# A nanobody against a Devosia DUF559 protein

The target is a DUF559 domain-containing protein from Devosia sp. Root635.

Target sequence: MRRQPTEAESKLWLLLRDRRFVNHKFRRQVPIGPYIADFACYASKLIVEADGSQHIESQRDIVRDAELARRGFRLLRLRNDHIFTRPDDILEAIWTALHTSETQ

Starting nanobody, numbered sequentially: QVQLQESGGGLVAAGGSLRLSCAASGNISGIYFMGWYRQAPGKERELVASILSDGSIYYADSVKGRFTISRDNAKNTVYLAMASLKPEDTAVYYCAALKYRPLPPVSVELLTQMYWGQGTQVTVSS

This is the structural model for those sequences.
């Protein structure tokens, strides 16, 4: 069930611990229904995940994404290369997602 | 905001057919998933069928071979053709949509919360 985090996931966790997010508690390896999210903030219903540039299993991902969304979560996928090379931009993207209202 | 309007529900005898429609309106750019969920009394909503912007289609095992999802892009409408209906298909059927929202300055997608229609009742009598 649990796997070792990739280098990108480890770096992303450090970024999620930035002082600007002190009021948004992220947890690692969060069970949500039948799935495990890399990182989730329950209060904001936001999942954050490190994402490789190409995914051979994209069709499987849509079933997972729909189930997470059905449970009320939004999902932010962050490119692995940007996590290492553009960390300030990653921090800004996470901050924007946390402060974006999605209403119908 | 995305508004979803279902139609086509009703009462039908076992073995019969119905066709549900769901029209999307409002801020519909970026919708990449549209689908049908159903909720029977005392159960959680379950995904029945979906269609992606690239045309990929999913069906739950319980409806494969009996239900067909299709889309009319000009009308921003998805359909669920339901055939060989069984009493177990009795439920409120909800249209649902997901859209993405690009976030500068990085090329990422924020998948929004799911948008829901109001639901339409399908009742299959034995």
């Amino acid at each position: 069930m649990r796997r070792q985090p990739t280098e990108a996931e480890s770096k992303l966790w450090l970024l999620l611990r930035d002082r600007r997010f002190v009021n948004h508690k992220f947890r690692r390896q969060v069970p949500i229904g039948p799935y495990i999210a890399d990182f989730a903030c329950y209060a904001s219903k936001l999942i954050v995940e490190a994402d490789g540039s190409q995914h051979i299993e994209s069709q499987r991902d849509i079933v997972r994404d729909a189930e997470l969304a059905r449970r009320g979560f939004r999902l932010l996928r962050l490119r692995n290369d940007h996590i290492f090379t553009r960390p300030d931009d990653i921090l800004e993207a996470i901050w924007t997602a946390l402060h974006t209202s999605e209403t119908q | 905001q995305v508004q979803l309007q279902e139609s086509g529900g009703g009462l039908v005898a076992a073995g019969g057919s119905l066709r549900l429609s769901c029209a999307a309106s409002g801020n519909i750019s970026g919708i990449y998933f549209m689908g049908w969920y159903r909720q029977a009394p005392g159960k959680e909503r379950e995904l029945v069928a979906s269609i992606l912007s690239d045309g990929s289609i999913y069906y739950a095992d319980s409806v494969k071979g009996r239900f067909t999802i299709s889309r009319d892009n000009a009308k921003n409408t998805v359909y669920l053709a339901m055939a060989s209906l069984k009493p177990e298909d009795t439920a409120v059927y909800y249209c649902a949509a997901l859209k993405y929202r690009p976030l500068p300055p990085v090329s990422v997608e924020l998948l929004t919360q799911m948008y829901w229609g109001q639901g339409t009742q399908v009742t299959v009598s034995s």

All structures and effects here come from a structural model: they are plausible predictions that no experiment has checked.

## CDR2 and the helix around target Ile62

Q: The nanobody's Leu52, in CDR2, rests on target Ile62. Does the nanobody bind better with leucine 52 to threonine?

A: Yes, it is predicted to, and this mutant becomes the working design. Thr52 only grazes Ile62, while the nanobody's Tyr100 gains a hydrogen bond to target Asp65. A smaller side chain may let the loops settle more comfortably.

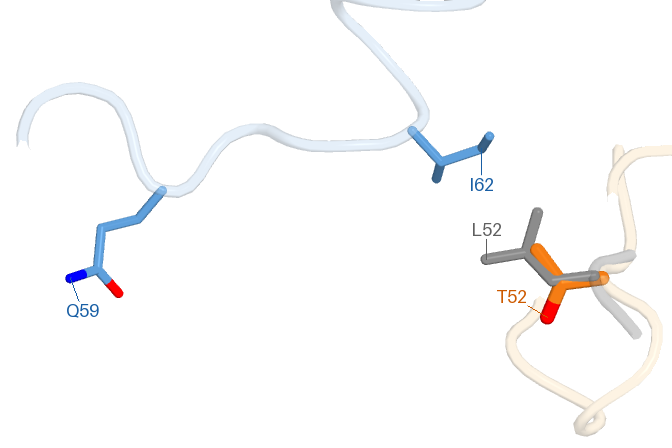
Leucine 52 to threonine near target Gln59 and Ile62, with the old side chain gray, the new orange and the target blue. Each close-up shows one of several predicted models, with close polar atoms joined by dashes; a bond that most other predictions lack is treated as absent in the text.

## CDR3 and its neighbours

Q: In CDR3, Leu98 touches target Ala69, Thr112 skims the surface, and Met114 covers target Ala66, Ala69 and Arg70. Would binding be better or worse after leucine 98 to glutamine, threonine 112 to asparagine and methionine 114 to phenylalanine?

A: Much worse, the model suggests. No reliable bound arrangement emerges. The flat alanine patch may suit neither a polar amide nor a rigid ring.

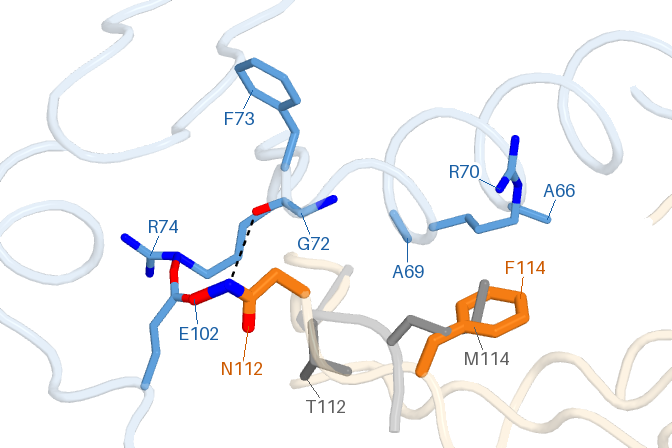
Threonine 112 to asparagine and methionine 114 to phenylalanine near target Ala66, Ala69, Arg70 and Arg74.

Q: Val106 meets target His82, Asp89 and Ile90, Glu109 brushes a strand, and CDR1's Asn27 has no partner. How would you describe the impact of asparagine 27 to histidine, leucine 98 to tryptophan, valine 106 to tyrosine and glutamate 109 to glycine?

A: Negative, by prediction. Trp98 covers more helix, but Tyr106 moves to target Ala93 and Tyr100 loses its hydrogen bond. The rings may be too bulky.

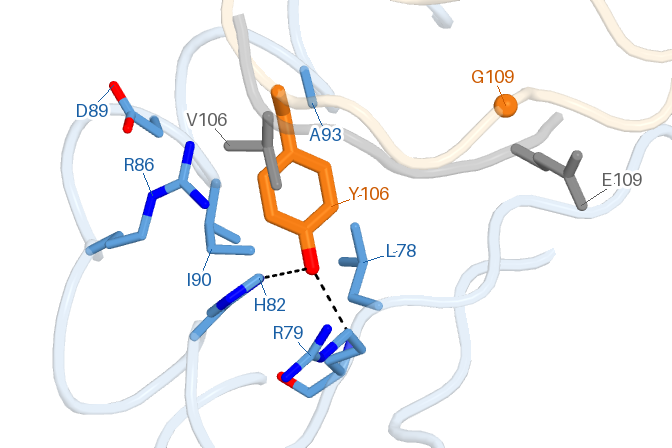
Valine 106 to tyrosine and glutamate 109 to glycine near target His82, Asp89, Ile90 and Ala93.

Q: Tyr100 bonds to target Asp65, Pro105 lies on target Asp89 and Glu92, and Thr112 and Gln113 make glancing contact. Does binding improve with tyrosine 100 to isoleucine, proline 105 to glycine, threonine 112 to glycine and glutamine 113 to glycine?

A: No, predicted binding is far worse. The nanobody shifts, and its framework Glu44 loses a salt bridge to target Arg70. Three new glycines probably leave CDR3 too floppy.

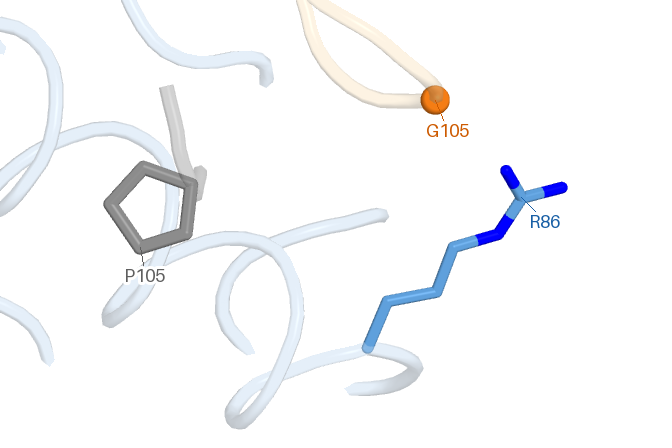
Proline 105 to glycine near target Arg86, with the old binder laid onto the new pose.

Q: Tyr32 (CDR1), Tyr58 (CDR2) and Leu103 (CDR3) touch target Ile62, Val63 and Ala97 respectively. Would binding be better or worse after tyrosine 32 to phenylalanine, tyrosine 58 to aspartate, leucine 98 to glutamate and leucine 103 to valine?

A: Far worse, in the model. The nanobody moves and Asp58 finds no partner. Placing Glu98 against nonpolar target Ala69, near acidic Asp65, may be costly.

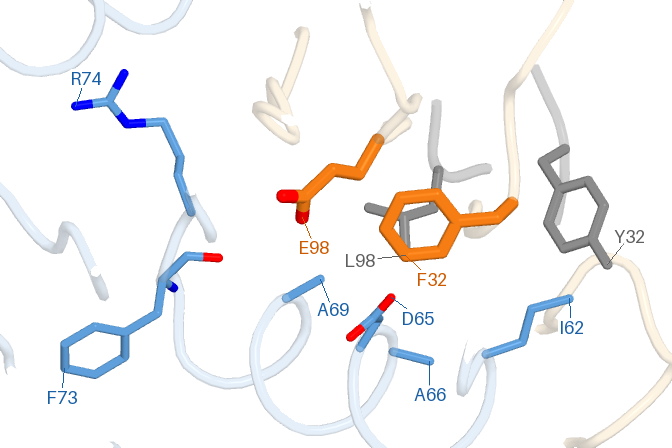
Tyrosine 32 to phenylalanine and leucine 98 to glutamate near target Ile62, Asp65 and Ala69.

## The loops along the helices and strands

Q: Ser56, in CDR2, makes no lasting contact. How would you describe the impact of serine 56 to threonine?

A: Negligible, as modelled, and the swap is not kept. Thr56 also stays clear of the target.

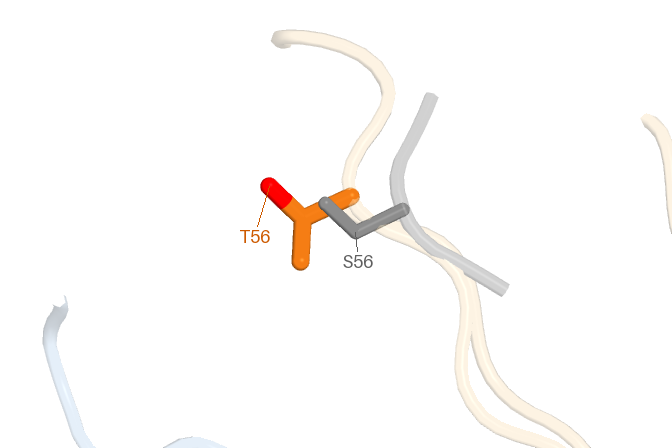
Serine 56 to threonine, with no target residue close enough to draw.

Q: Val108 sits on target strand residues Leu76 and Leu78. Leu111 touches target Asp65 and Leu75, pairing backbones with the latter. Does binding improve with leucine 98 to arginine, valine 108 to isoleucine and leucine 111 to valine?

A: No, it is expected to be much worse. The backbone bond survives, but Val111 no longer reaches Asp65, where Arg98 now packs. Crowding a long, charged side chain against the helix may contribute.

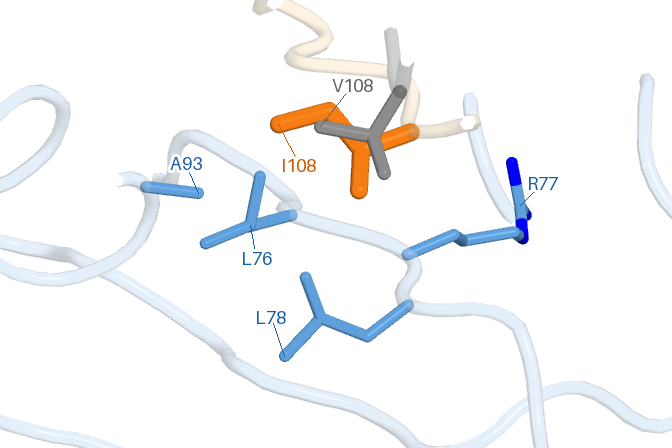
Valine 108 to isoleucine near target Leu76, Arg77 and Leu78.

Q: Phe33, in CDR1, lies on target Ile62 and Ala66. Would binding be better or worse after phenylalanine 33 to tryptophan, serine 56 to threonine, valine 106 to isoleucine and threonine 112 to glycine?

A: Better, by prediction, so all four enter the working design. Trp33 keeps Ala66, Thr56 now reaches Ile62, and Ile106 rests on target Asp89 and Ile90. Larger nonpolar surfaces may fit more snugly, though no swap can claim the credit. The Glu44 salt bridge disappears, so it seems dispensable.

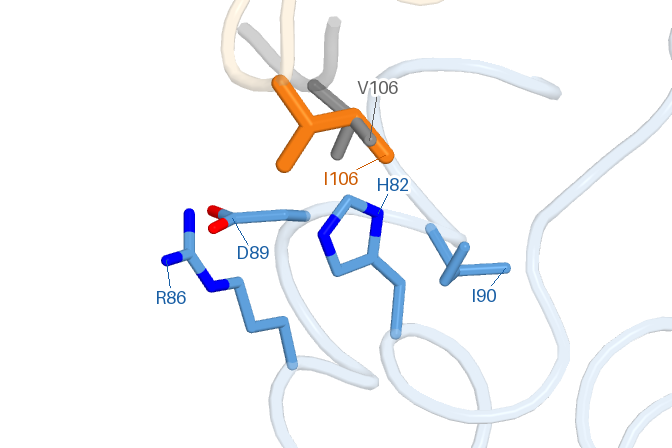
Valine 106 to isoleucine near target His82, Arg86, Asp89 and Ile90.

Q: Ile57, in CDR2, has no regular partner. How would you describe the impact of isoleucine 57 to threonine?

A: Negligible in the prediction, so Ile57 stays. Thr57 bonds to target Gln59 through its backbone, which needs no particular side chain.

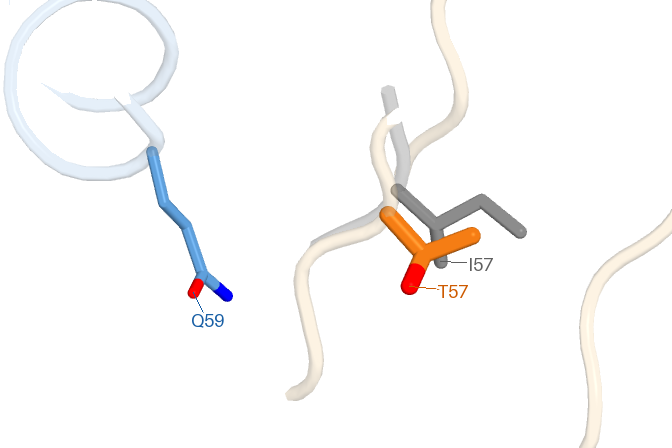
Isoleucine 57 to threonine near target Gln59.

Q: Tyr32 is now out of contact, Tyr58 and Leu103 still meet target Val63 and Ala97, and Tyr115 grazes target Glu102. Does binding improve with tyrosine 32 to valine, tyrosine 58 to arginine, leucine 103 to lysine and tyrosine 115 to alanine?

A: No, modelled binding is worse. Lys103 leaves Ala97, perhaps because charge suits that nonpolar spot poorly. Val32 picks up target Ile62, but Thr52 and Thr56 let it go.

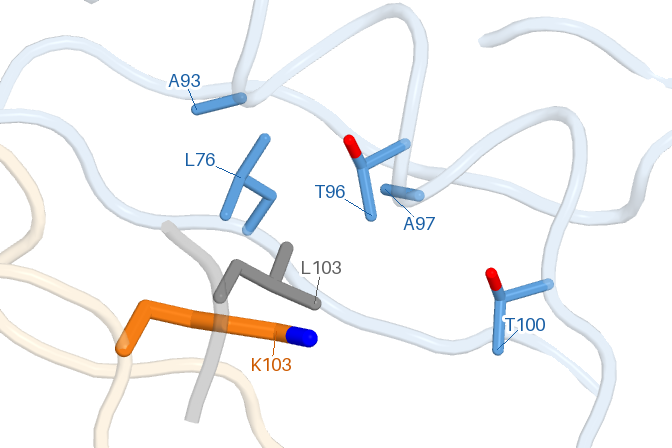
Leucine 103 to lysine near target Thr96 and Ala97.

## The middle of CDR3

Q: Pro105 still rests on target Asp89 and Glu92. Would binding be better or worse after proline 105 to glycine alone?

A: Worse, the model indicates. Gly105 makes backbone hydrogen bonds to target His82 and Arg86, but Leu103 slips off target Ala97. Proline's ring probably both supplies packing and holds the loop in shape.

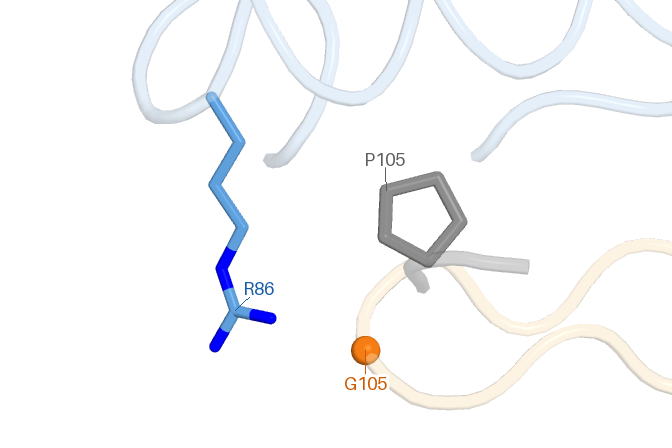
Proline 105 to glycine near target Arg86, with the old binder overlaid on the new pose.

Q: Arg101 hydrogen-bonds to target Thr100, and Met114 still covers the alanine patch. How would you describe the impact of arginine 101 to leucine, proline 105 to asparagine and methionine 114 to glutamine?

A: Strongly negative, as predicted. Leu101 lies against charged target Glu102, Asn105 trades packing for a backbone bond, and Gln114 loses target Ala66. Each plausibly matches its surroundings less well.

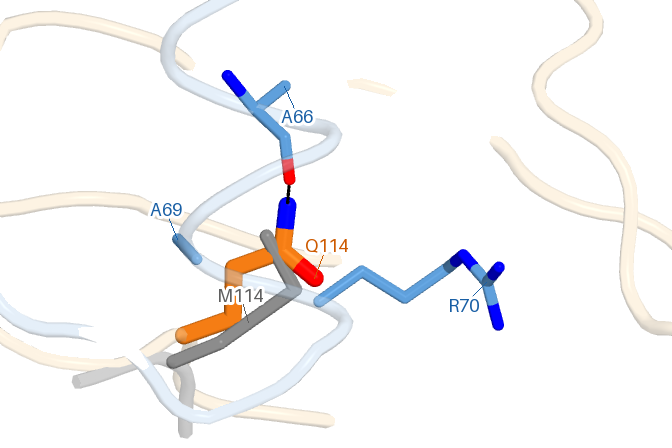
Methionine 114 to glutamine near target Ala66, Ala69 and Arg70.

Q: Tyr100 now lacks a partner, while Leu103 and Ile106 hold target Ala97 and Ile90. Does binding improve with tyrosine 100 to glycine, leucine 103 to arginine and isoleucine 106 to glutamine?

A: No, it is predicted to be far worse. The nanobody repositions, and Arg103, Pro105 and Gln106 all lose their packing. Polar replacements probably undo the loop's hydrophobic grip.

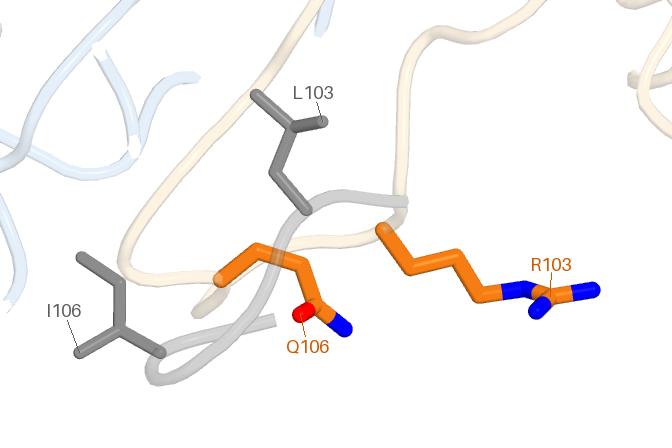
Isoleucine 106 to glutamine and leucine 103 to arginine, with the old binder overlaid on the new pose and no target residue within drawing range.

## The CDR2 edge and the CDR3 contacts

Q: Gly30 (CDR1), Asp54 (CDR2) and Tyr100 have no stable contacts. Would binding be better or worse after glycine 30 to asparagine, aspartate 54 to serine and tyrosine 100 to leucine?

A: Better, according to the model, and the working design takes all three. Asn30 and Leu100 stay out of contact, while Ser54 hydrogen-bonds to target Glu57. Replacing a negative charge with a hydroxyl beside that glutamate is a plausible cause, though not tested alone.

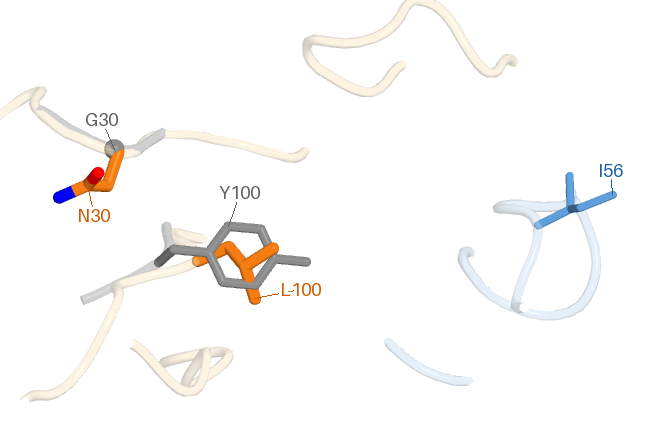
Tyrosine 100 to leucine and glycine 30 to asparagine near target Ile56.

Q: Tyr58 leans on target Val63. How would you describe the impact of tyrosine 58 to serine?

A: Negligible, by prediction, and Tyr58 is retained. Ser58 touches target Ile62, and framework Leu47 takes over Val63, perhaps compensating for the ring.

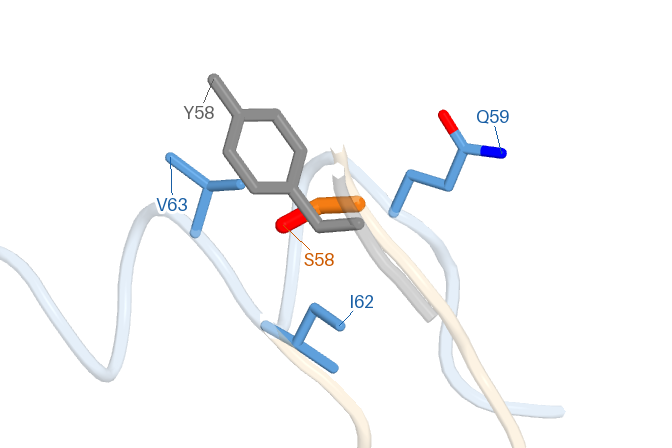
Tyrosine 58 to serine near target Gln59, Ile62 and Val63.

Q: Ile57's backbone now bonds to target Gln59, Leu103 spans target Thr96 and Ala97, and Val108 remains on the strand. Does binding improve with isoleucine 57 to leucine, leucine 103 to phenylalanine and valine 108 to isoleucine?

A: No, expected binding is worse. All three keep their partners and Phe103 adds target Ala93, but Pro105 loses target Glu92 and Leu110 loses Ala97. Extra bulk may lift neighbouring residues away.

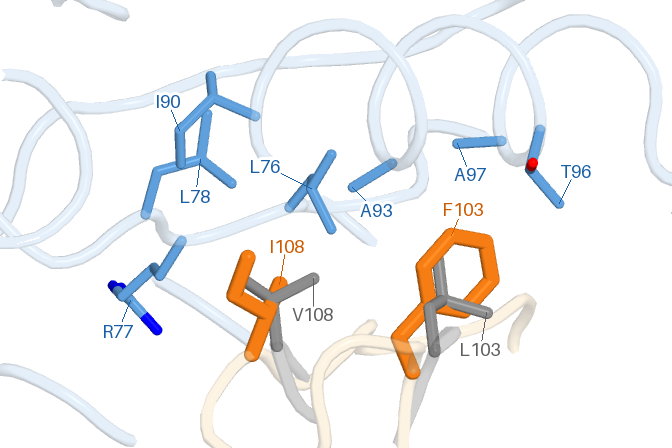
Valine 108 to isoleucine and leucine 103 to phenylalanine near target Leu76, Leu78, Ala93 and Ala97.

Q: Pro104 skims target Ala93, while Tyr58, Leu98 and Val108 hold their usual partners. Would binding be better or worse after tyrosine 58 to arginine, leucine 98 to isoleucine, proline 104 to phenylalanine and valine 108 to threonine?

A: Much worse, in the model. The nanobody shifts and none of the four keeps steady contact. A hydroxyl facing the target's leucines, or the lost proline, could be responsible.

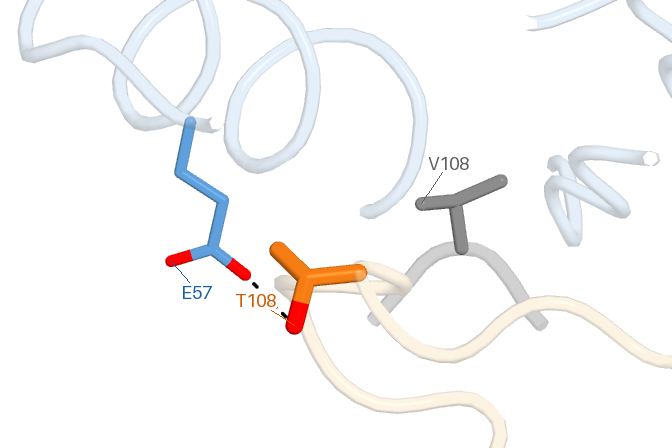
Valine 108 to threonine near target Glu57, with the old binder laid onto the new pose.

Q: Ser54 bonds to target Glu57, Arg101 and Gln113 engage target Glu102, and Ile106 packs against target His82, Arg86 and Asp89. How would you describe the impact of serine 54 to tyrosine, arginine 101 to glutamine, isoleucine 106 to serine and glutamine 113 to tyrosine?

A: Strongly negative, the model predicts. The nanobody moves, Arg101's salt bridge is gone, Tyr54 only packs on Glu57, and Val108 leaves the strand. Ser106 is probably too small and polar to anchor the loop.

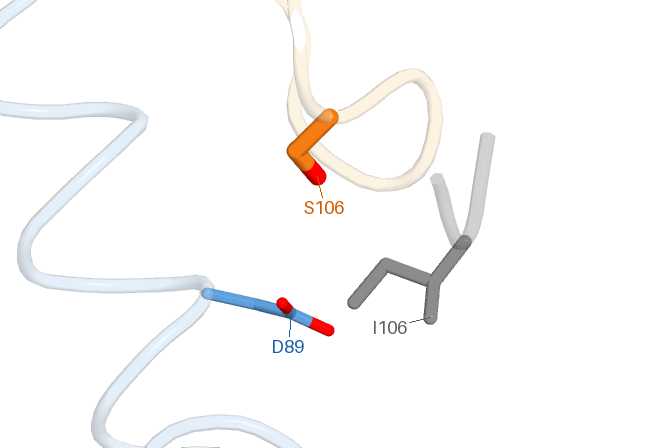
Isoleucine 106 to serine near target Asp89, with the old binder overlaid on the new pose.

## What this target wants

The best design carries Asn30, Trp33, Thr52, Ser54, Thr56, Leu100, Ile106 and Gly112, and is predicted to bind far better than the start.

Final sequence: QVQLQESGGGLVAAGGSLRLSCAASGNISNIYWMGWYRQAPGKERELVASITSSGTIYYADSVKGRFTISRDNAKNTVYLAMASLKPEDTAVYYCAALKLRPLPPISVELLGQMYWGQGTQVTVSS

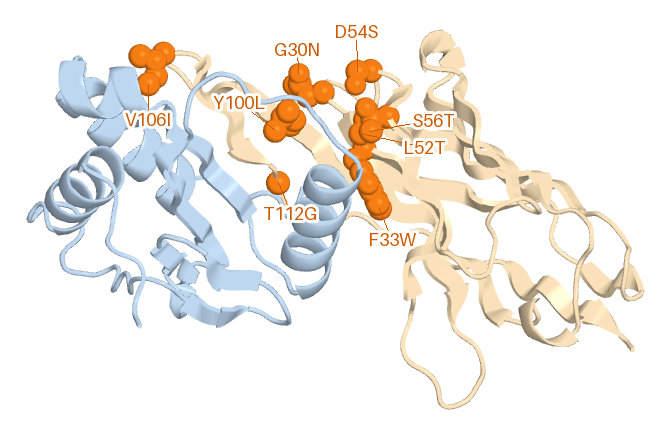
The final complex, target pale blue and binder pale orange, with side chains that differ from the start as orange spheres.

The predictions favor a CDR3 with medium-sized nonpolar side chains: Leu103 on target Thr96 and Ala97, Ile106 by target His82 and Asp89, and Val108 and Leu110 on target Leu76. Pro105 appears to brace this loop, Leu111 pairs backbones with target Leu75, and Arg101 offers a positive charge to target Glu102.

On the target helix bearing Ala66, Ala69 and Arg70, they favor nonpolar cover from Trp33, Leu98 and Met114, backed by framework Tyr37 and Trp116. Around target Glu57, they favor hydroxyls: Tyr32, Thr52, Ser54 and Thr56 all hydrogen-bond to it. Positions 57 and 58 each tolerate a small polar residue.

The predictions disfavor glycine at 105 and, less certainly because those swaps came in groups, charged, polar or aromatic replacements at 98, 103, 106 and 114, and either a larger or a more polar residue at 108.